The surface covered by this nanobody was a patch of short strands and flanking loops on an AbfB domain-containing protein from Paenibacillus. It mixed aliphatic and aromatic side chains with serines, exposed backbone and arginine. All structures here were modelled, and each verdict reflects a computed assessment of the interface, with no affinity measured. Residues are numbered sequentially along each chain, not by an antibody scheme.

Target: MDANVSPVLDSQFRVVPGLASSTGISLESVNYPGYFLKRNSSNKIVLEAYADTAAYKGDATFLSSPGWADSSKISLQSYSQTGYYIRHYDYVLQLDTINASSSSTVRSDATFGRTNF

Starting nanobody: QVQLVESGGGLVQAGGSLRLSCAASRSIDTFFIMGWYRQAPGKQRELVADIYLNGVTVYADSVKGRFTIARDNAKNTAYLQMNSLKPEDTAVYYCNALIFGVGLEELWGQGTQVTVSS

Co-folded model of the target and the binder:
Amino acid sequence: MDANVSPVLDSQFRVVPGLASSTGISLESVNYPGYFLKRNSSNKIVLEAYADTAAYKGDATFLSSPGWADSSKISLQSYSQTGYYIRHYDYVLQLDTINASSSSTVRSDATFGRTNF
Amino acid sequence: QVQLVESGGGLVQAGGSLRLSCAASRSIDTFFIMGWYRQAPGKQRELVADIYLNGVTVYADSVKGRFTIARDNAKNTAYLQMNSLKPEDTAVYYCNALIFGVGLEELWGQGTQVTVSS
Repeated sequence: MDANVSPVLDSQFRVVPGLASSTGISLESVNYPGYFLKRNSSNKIVLEAYADTAAYKGDATFLSSPGWADSSKISLQSYSQTGYYIRHYDYVLQLDTINASSSSTVRSDATFGRTNF
Repeated sequence: QVQLVESGGGLVQAGGSLRLSCAASRSIDTFFIMGWYRQAPGKQRELVADIYLNGVTVYADSVKGRFTIARDNAKNTAYLQMNSLKPEDTAVYYCNALIFGVGLEELWGQGTQVTVSS
């Protein structure tokens, strides 16, 4: 539930239309303009300077959906990795597969309040 | 300052239909999620329907199959078509929106009364 070291929960972000898909979202750091949250090769969510490449844009774009644990809240699916969602794990944010058979803890960890960005 | 402007409420007999509209006061804002909540006297406000920018929708179980939400992204306008209305749908209906920006900012309309007579 709580992410003590999560960039999303510990920092303020500008939510913008997704870099790879305008109906998704991207998260730009307020403190470091031009830096976006994106997945890295280990499926961790990291903050990196903008790069004008399809790979960067895809890795920095998330598709919003109703929250896995609470449909009045929000879950974020990776644009570049279908079926993977941002979740809390061990005080960080990462991407994991999530579906209806996932545990209640996993589904809760992937569910974010509407104003928690 | 962006405001949400609601219209379309009123009195209708059971089995009837109403269409609610919700629009931004200015065209420069893009709403990430638009939706409707309702509150009957003595009850807590509840989600009725949401529609996301990407077209994903959410409905309360009590309205599924009877209500349809839609949005016109160019106008930042949402519509709630309410069919087969029942007395238990009587409530004040509030438009809700989340806008892009620093953190998702949440906006509410002033509410419009829907009254369904039996």

The starting design was the first incumbent, meaning the best design so far. Each mutant was built on the incumbent and compared with it.

G101→K + E106→D, both in CDR3, was predicted to be strongly deleterious. G101 had made a backbone-to-backbone hydrogen bond with target V15, while E106 only grazed target R114. The mutant could not be placed reliably. Lysine may have disturbed the backbone pairing, though the two mutations were not separated.

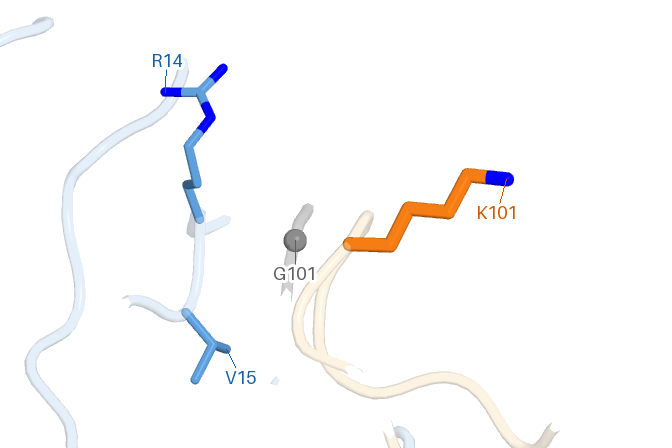
G101→K overlaid on the incumbent's pose near target R14 and V15, with the old residue gray, the new one orange and the target blue. Only one of the repeated predictions is pictured each time, with dashes for its possible hydrogen bonds; the text counts only contacts that most of the models share.

T30→S in CDR1 was predicted to be neutral. Neither residue touched the target consistently, so the lost methyl group probably had little to do. The incumbent stayed.

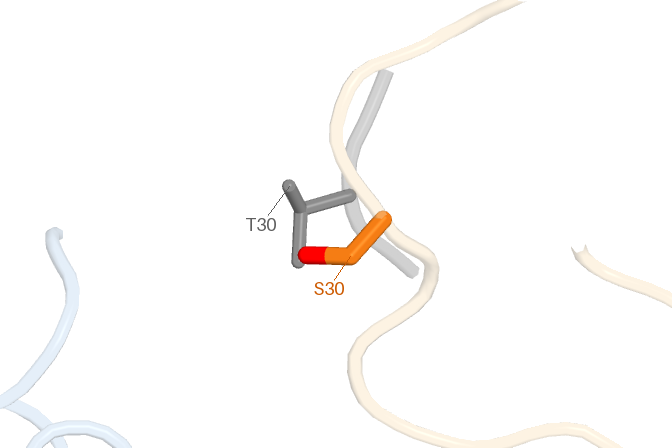
T30→S, with no target residue near enough to draw.

For Y52→F in CDR2, no appreciable change in affinity was expected. Tyrosine lay against target S64, S65 and P66, and phenylalanine kept the serine contacts. The hydroxyl appeared dispensable in this pose, but its removal was not adopted.

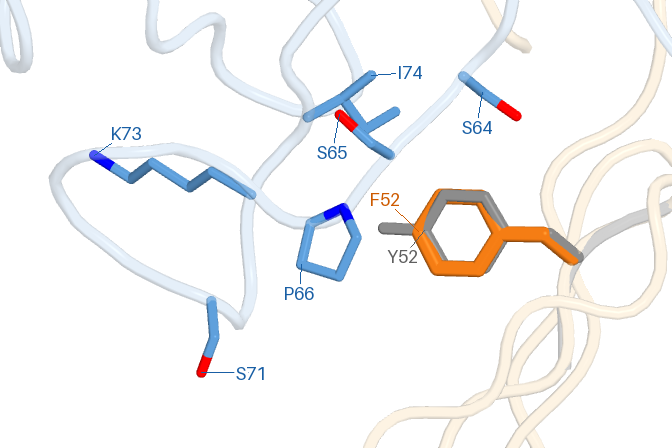
Y52→F beside target S64, S65, P66 and S71.

G101→Y was expected to reduce affinity sharply. The CDR3 glycine's backbone bond to target V15 gave way to an uncertain binding mode. Together with the lysine mutant, this suggested that the position needed glycine's small size or backbone freedom.

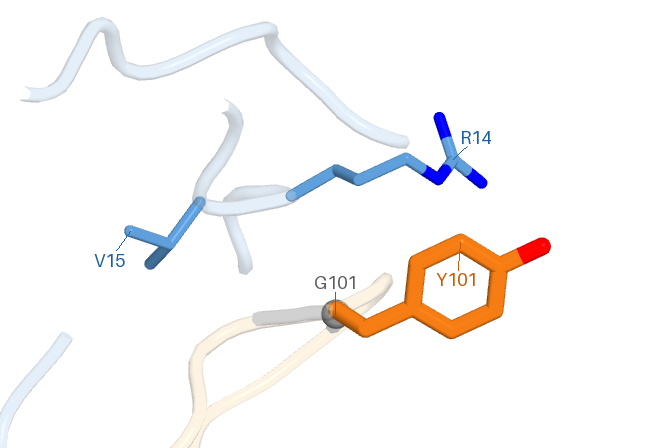
G101→Y overlaid on the incumbent's pose near target R14 and V15.

L53→Y in CDR2 was predicted to be deleterious. Leucine had rested on target T23, and with tyrosine the model found no dependable arrangement. The rigid ring may have been too large for that spot.

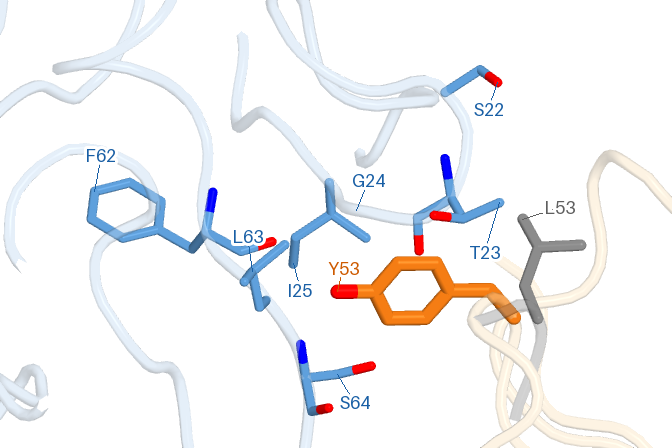
L53→Y overlaid on the incumbent's pose near target T23, L63 and S64.

A large drop in affinity was expected from G103→K. This CDR3 glycine had paired its backbone with that of target F13, and the mutant's placement was unresolved. A long, charged side chain plausibly interfered with so close an approach.

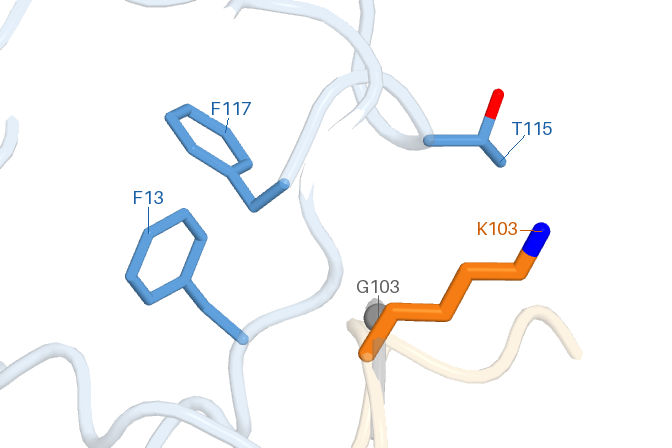
G103→K with target F13, T115 and F117.

L53→S + V102→G was predicted to be strongly beneficial and became the incumbent. In CDR2, S53 kept leucine's contact with target T23 and added hydrogen bonds to the T23 backbone and to target S64. A small hydroxyl side chain seemed to suit this polar spot. In CDR3, G102 gave up valine's packing on target Q12, R14 and V30.

The nanobody also shifted, bringing its T30 against target S22 and its F32 against target G24 and L63. It lost the L47 contact with target S72, along with hydrogen bonds from N54 to the target S64 backbone and from N96 to target R114. Neither mutation was tested alone, so the credit belonged to the pair.

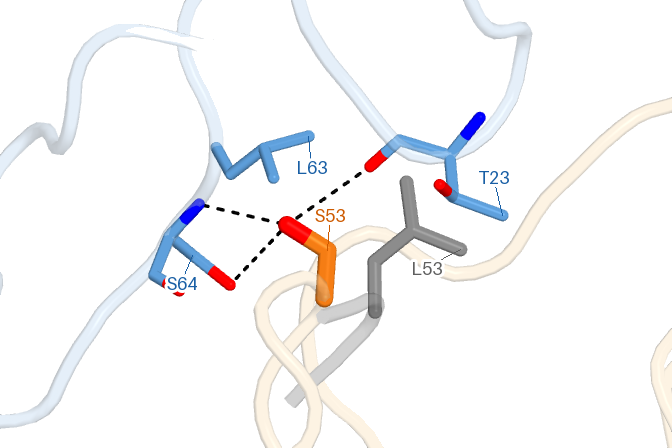
L53→S near target T23, L63 and S64, with the old binder overlaid on the new pose.

F100→I in CDR3 was expected to enhance affinity greatly, and it too was carried forward. Phenylalanine had covered target V15, V16, P17 and I25. Isoleucine kept P17 and I25 but exchanged the valines for target T23 and G24. Its compact, branched shape probably fitted better against that loop while staying hydrophobic.

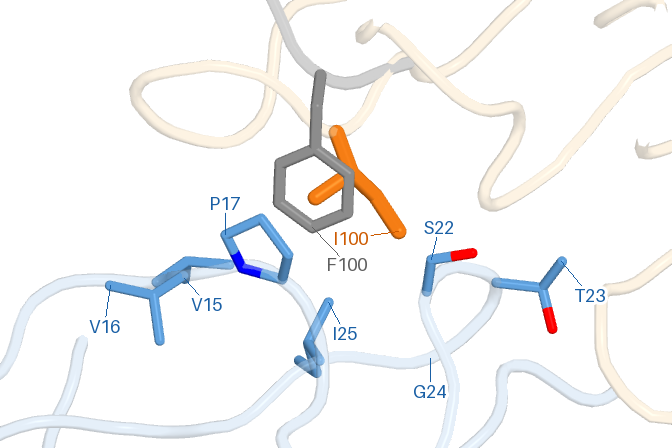
F100→I among target V15, V16, P17, T23, G24 and I25.

T30→S + Y52→F was predicted to be strongly deleterious, although each mutation had been neutral in the starting design. S30 preserved threonine's packing and hydrogen bond at target S22, and the binder's I100 gained a contact with target V16. F52 still lay on target S64, S65 and P66, but lacked the hydrogen bond that Y52 now made to the target S71 backbone. That loss was the likeliest cause, though it was not isolated. Tolerance seen in one pose had not carried over to the next.

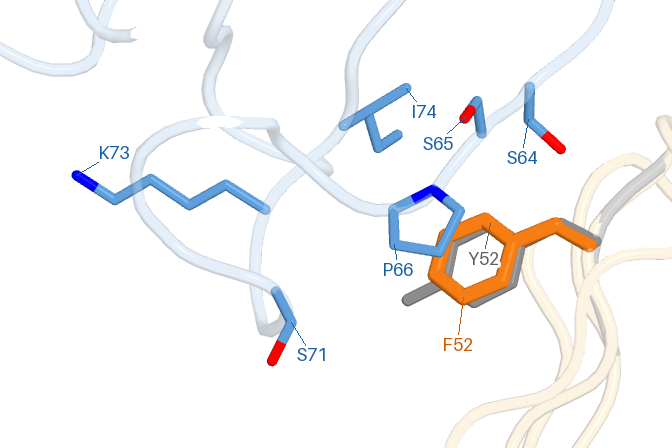
Y52→F in the double mutant, beside target S64, S65, P66 and S71.

L104→F in CDR3 was expected to reduce affinity substantially. Leucine had packed against target V15 and F117, whereas the mutant had no trustworthy pose. Both residues are hydrophobic, so shape or bulk was the probable problem.

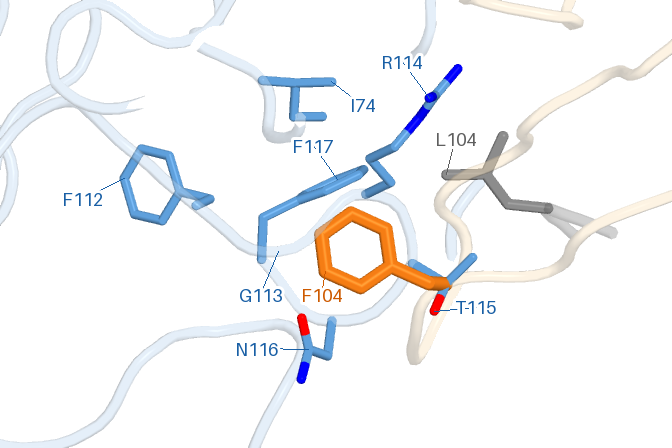
L104→F overlaid on the incumbent's pose near target I74, R114 and F117.

With Y52→W, the predicted effect was severely deleterious. Tyrosine had combined packing on target S64, S65 and P66 with its bond to target S71, and tryptophan left the docking uncertain. The wider indole presumably could not reproduce that geometry.

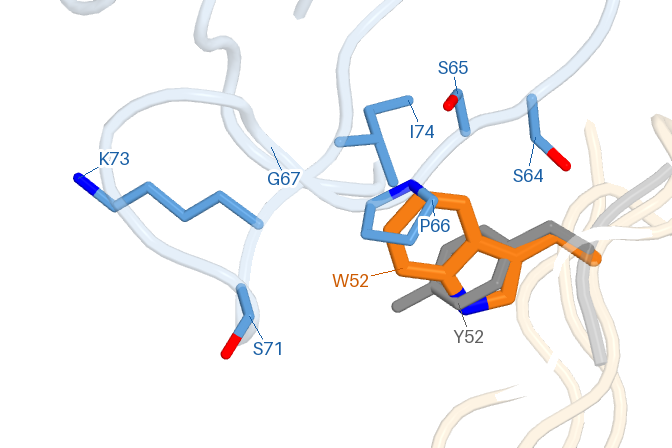
Y52→W overlaid on the incumbent's pose near target S64, P66 and S71.

Y52→R was also expected to reduce affinity greatly. Arginine hydrogen-bonded to target S64 and the backbones of S65, S71 and K73, and the binder's L47, N54 and V58 gained contacts. However, packing on target S65 and P66 disappeared, the binder's T30 left target S22, and its F32 left target L63. The added polar bonds apparently could not replace the fit of tyrosine's ring.

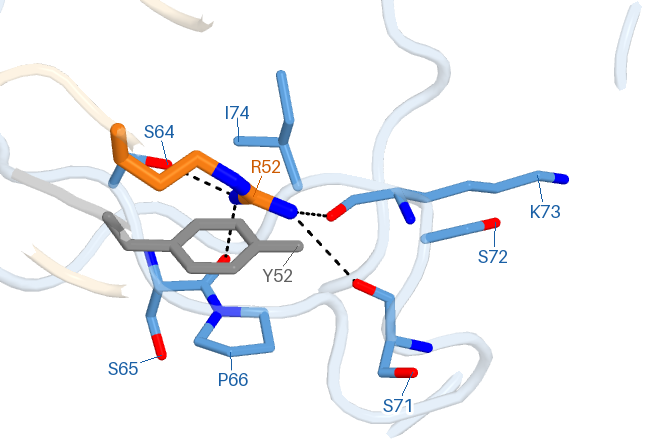
Y52→R with target S64, S65, P66, S71 and K73.

I33→F + N96→S, in CDR1 and CDR3, was predicted to be highly deleterious. F33 kept isoleucine's contact with target R114 but traded target S64 for I74, and S96 lost asparagine's marginal touch on R114. The nanobody moved, losing T30's packing on target S22 and Y52's bond to target S71. The larger ring may have forced that movement, but either mutation could have contributed.

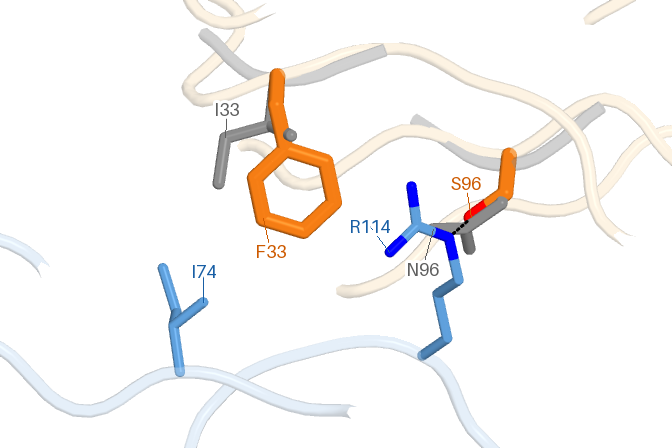
I33→F + N96→S near target I74 and R114, with the old binder overlaid on the new pose.

A steep loss of affinity was expected for F31→N in CDR1. F31 had only brushed target T23, yet the mutant could not be docked with confidence. The contacts did not explain this result.

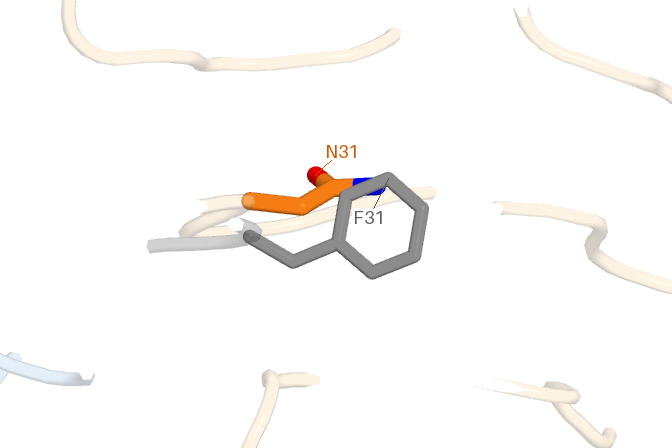
F31→N, with no target residue close enough to show.

L98→K in CDR3 was predicted to be deleterious. Both side chains packed on target R114, but lysine brought a positive charge close to the arginine's own. Repulsion was the natural explanation.

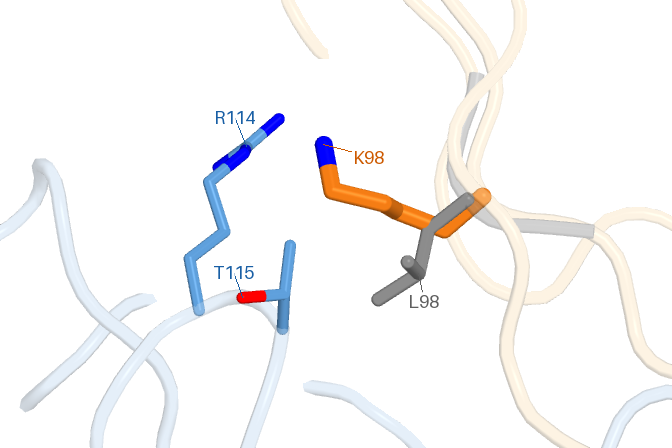
L98→K next to target R114 and T115.

F32→W + S53→R was expected to reduce affinity markedly. In CDR1, W32 kept target I25 and F117, reached V15 and I74, and hydrogen-bonded to S64, but lost phenylalanine's packing on G24, L63, S64 and L76. R53 replaced serine's bonds to target T23 and S64 with a bond to the S22 backbone. As the pose changed, the binder's Y37, L47 and N54 found new contacts, while its T30 left target S22 and its I33 left target S64. The two larger residues probably disrupted the fit, in unknown proportions.

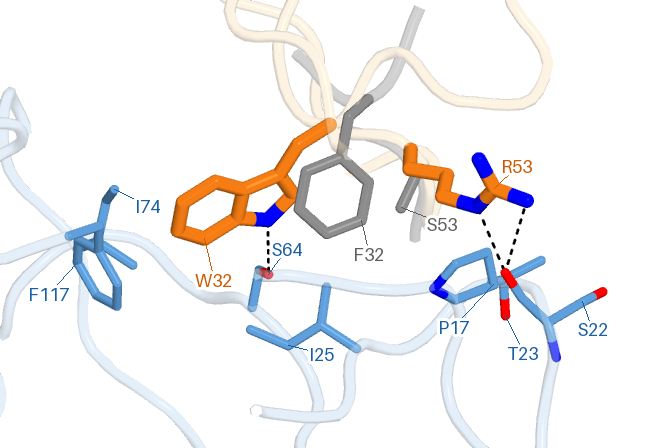
F32→W + S53→R near target S22, T23, I25, S64 and F117, with the old binder overlaid on the new pose.

The best design overall carried L53→S + F100→I + V102→G. Its interface was modelled with confidence, and its predicted affinity was far higher than at the start.

Final nanobody: QVQLVESGGGLVQAGGSLRLSCAASRSIDTFFIMGWYRQAPGKQRELVADIYSNGVTVYADSVKGRFTIARDNAKNTAYLQMNSLKPEDTAVYYCNALIIGGGLEELWGQGTQVTVSS

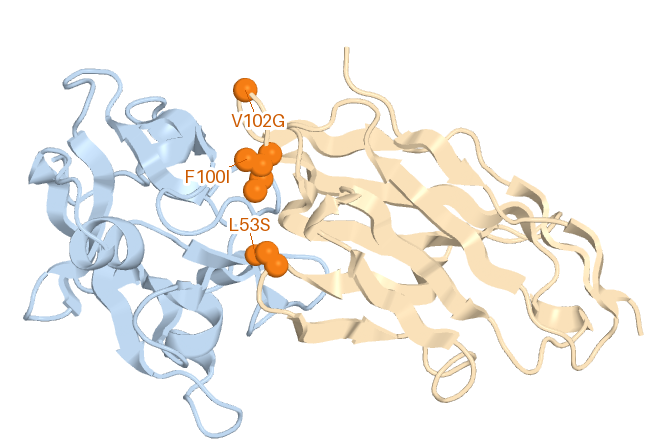
The final complex, with the target pale blue, the nanobody pale orange and the side chains that differ from the start as orange spheres.

For this target, the predictions favored closely fitted hydrophobic groups next to small polar ones. Binder F32 spanned target I25, L63, L76 and F117, with branched aliphatic residues at I100 for target P17 and I25, and at L104 for target V15 and F117. Uncharged I33 and L98 suited target R114.

On the polar side, the models favored a small hydrogen-bonding residue at binder position 53, alongside glycine at 102. Binder S53 and N54 engaged target S64, and T30 held the target S22 backbone. Position 52 preferred tyrosine, with a ring to cover target P66 and a hydroxyl able to reach the target S71 backbone.

The predictions argued against replacing binder F31, G101 or G103, against enlarging positions 52, 53 or 104, and against placing positive charge beside target R114.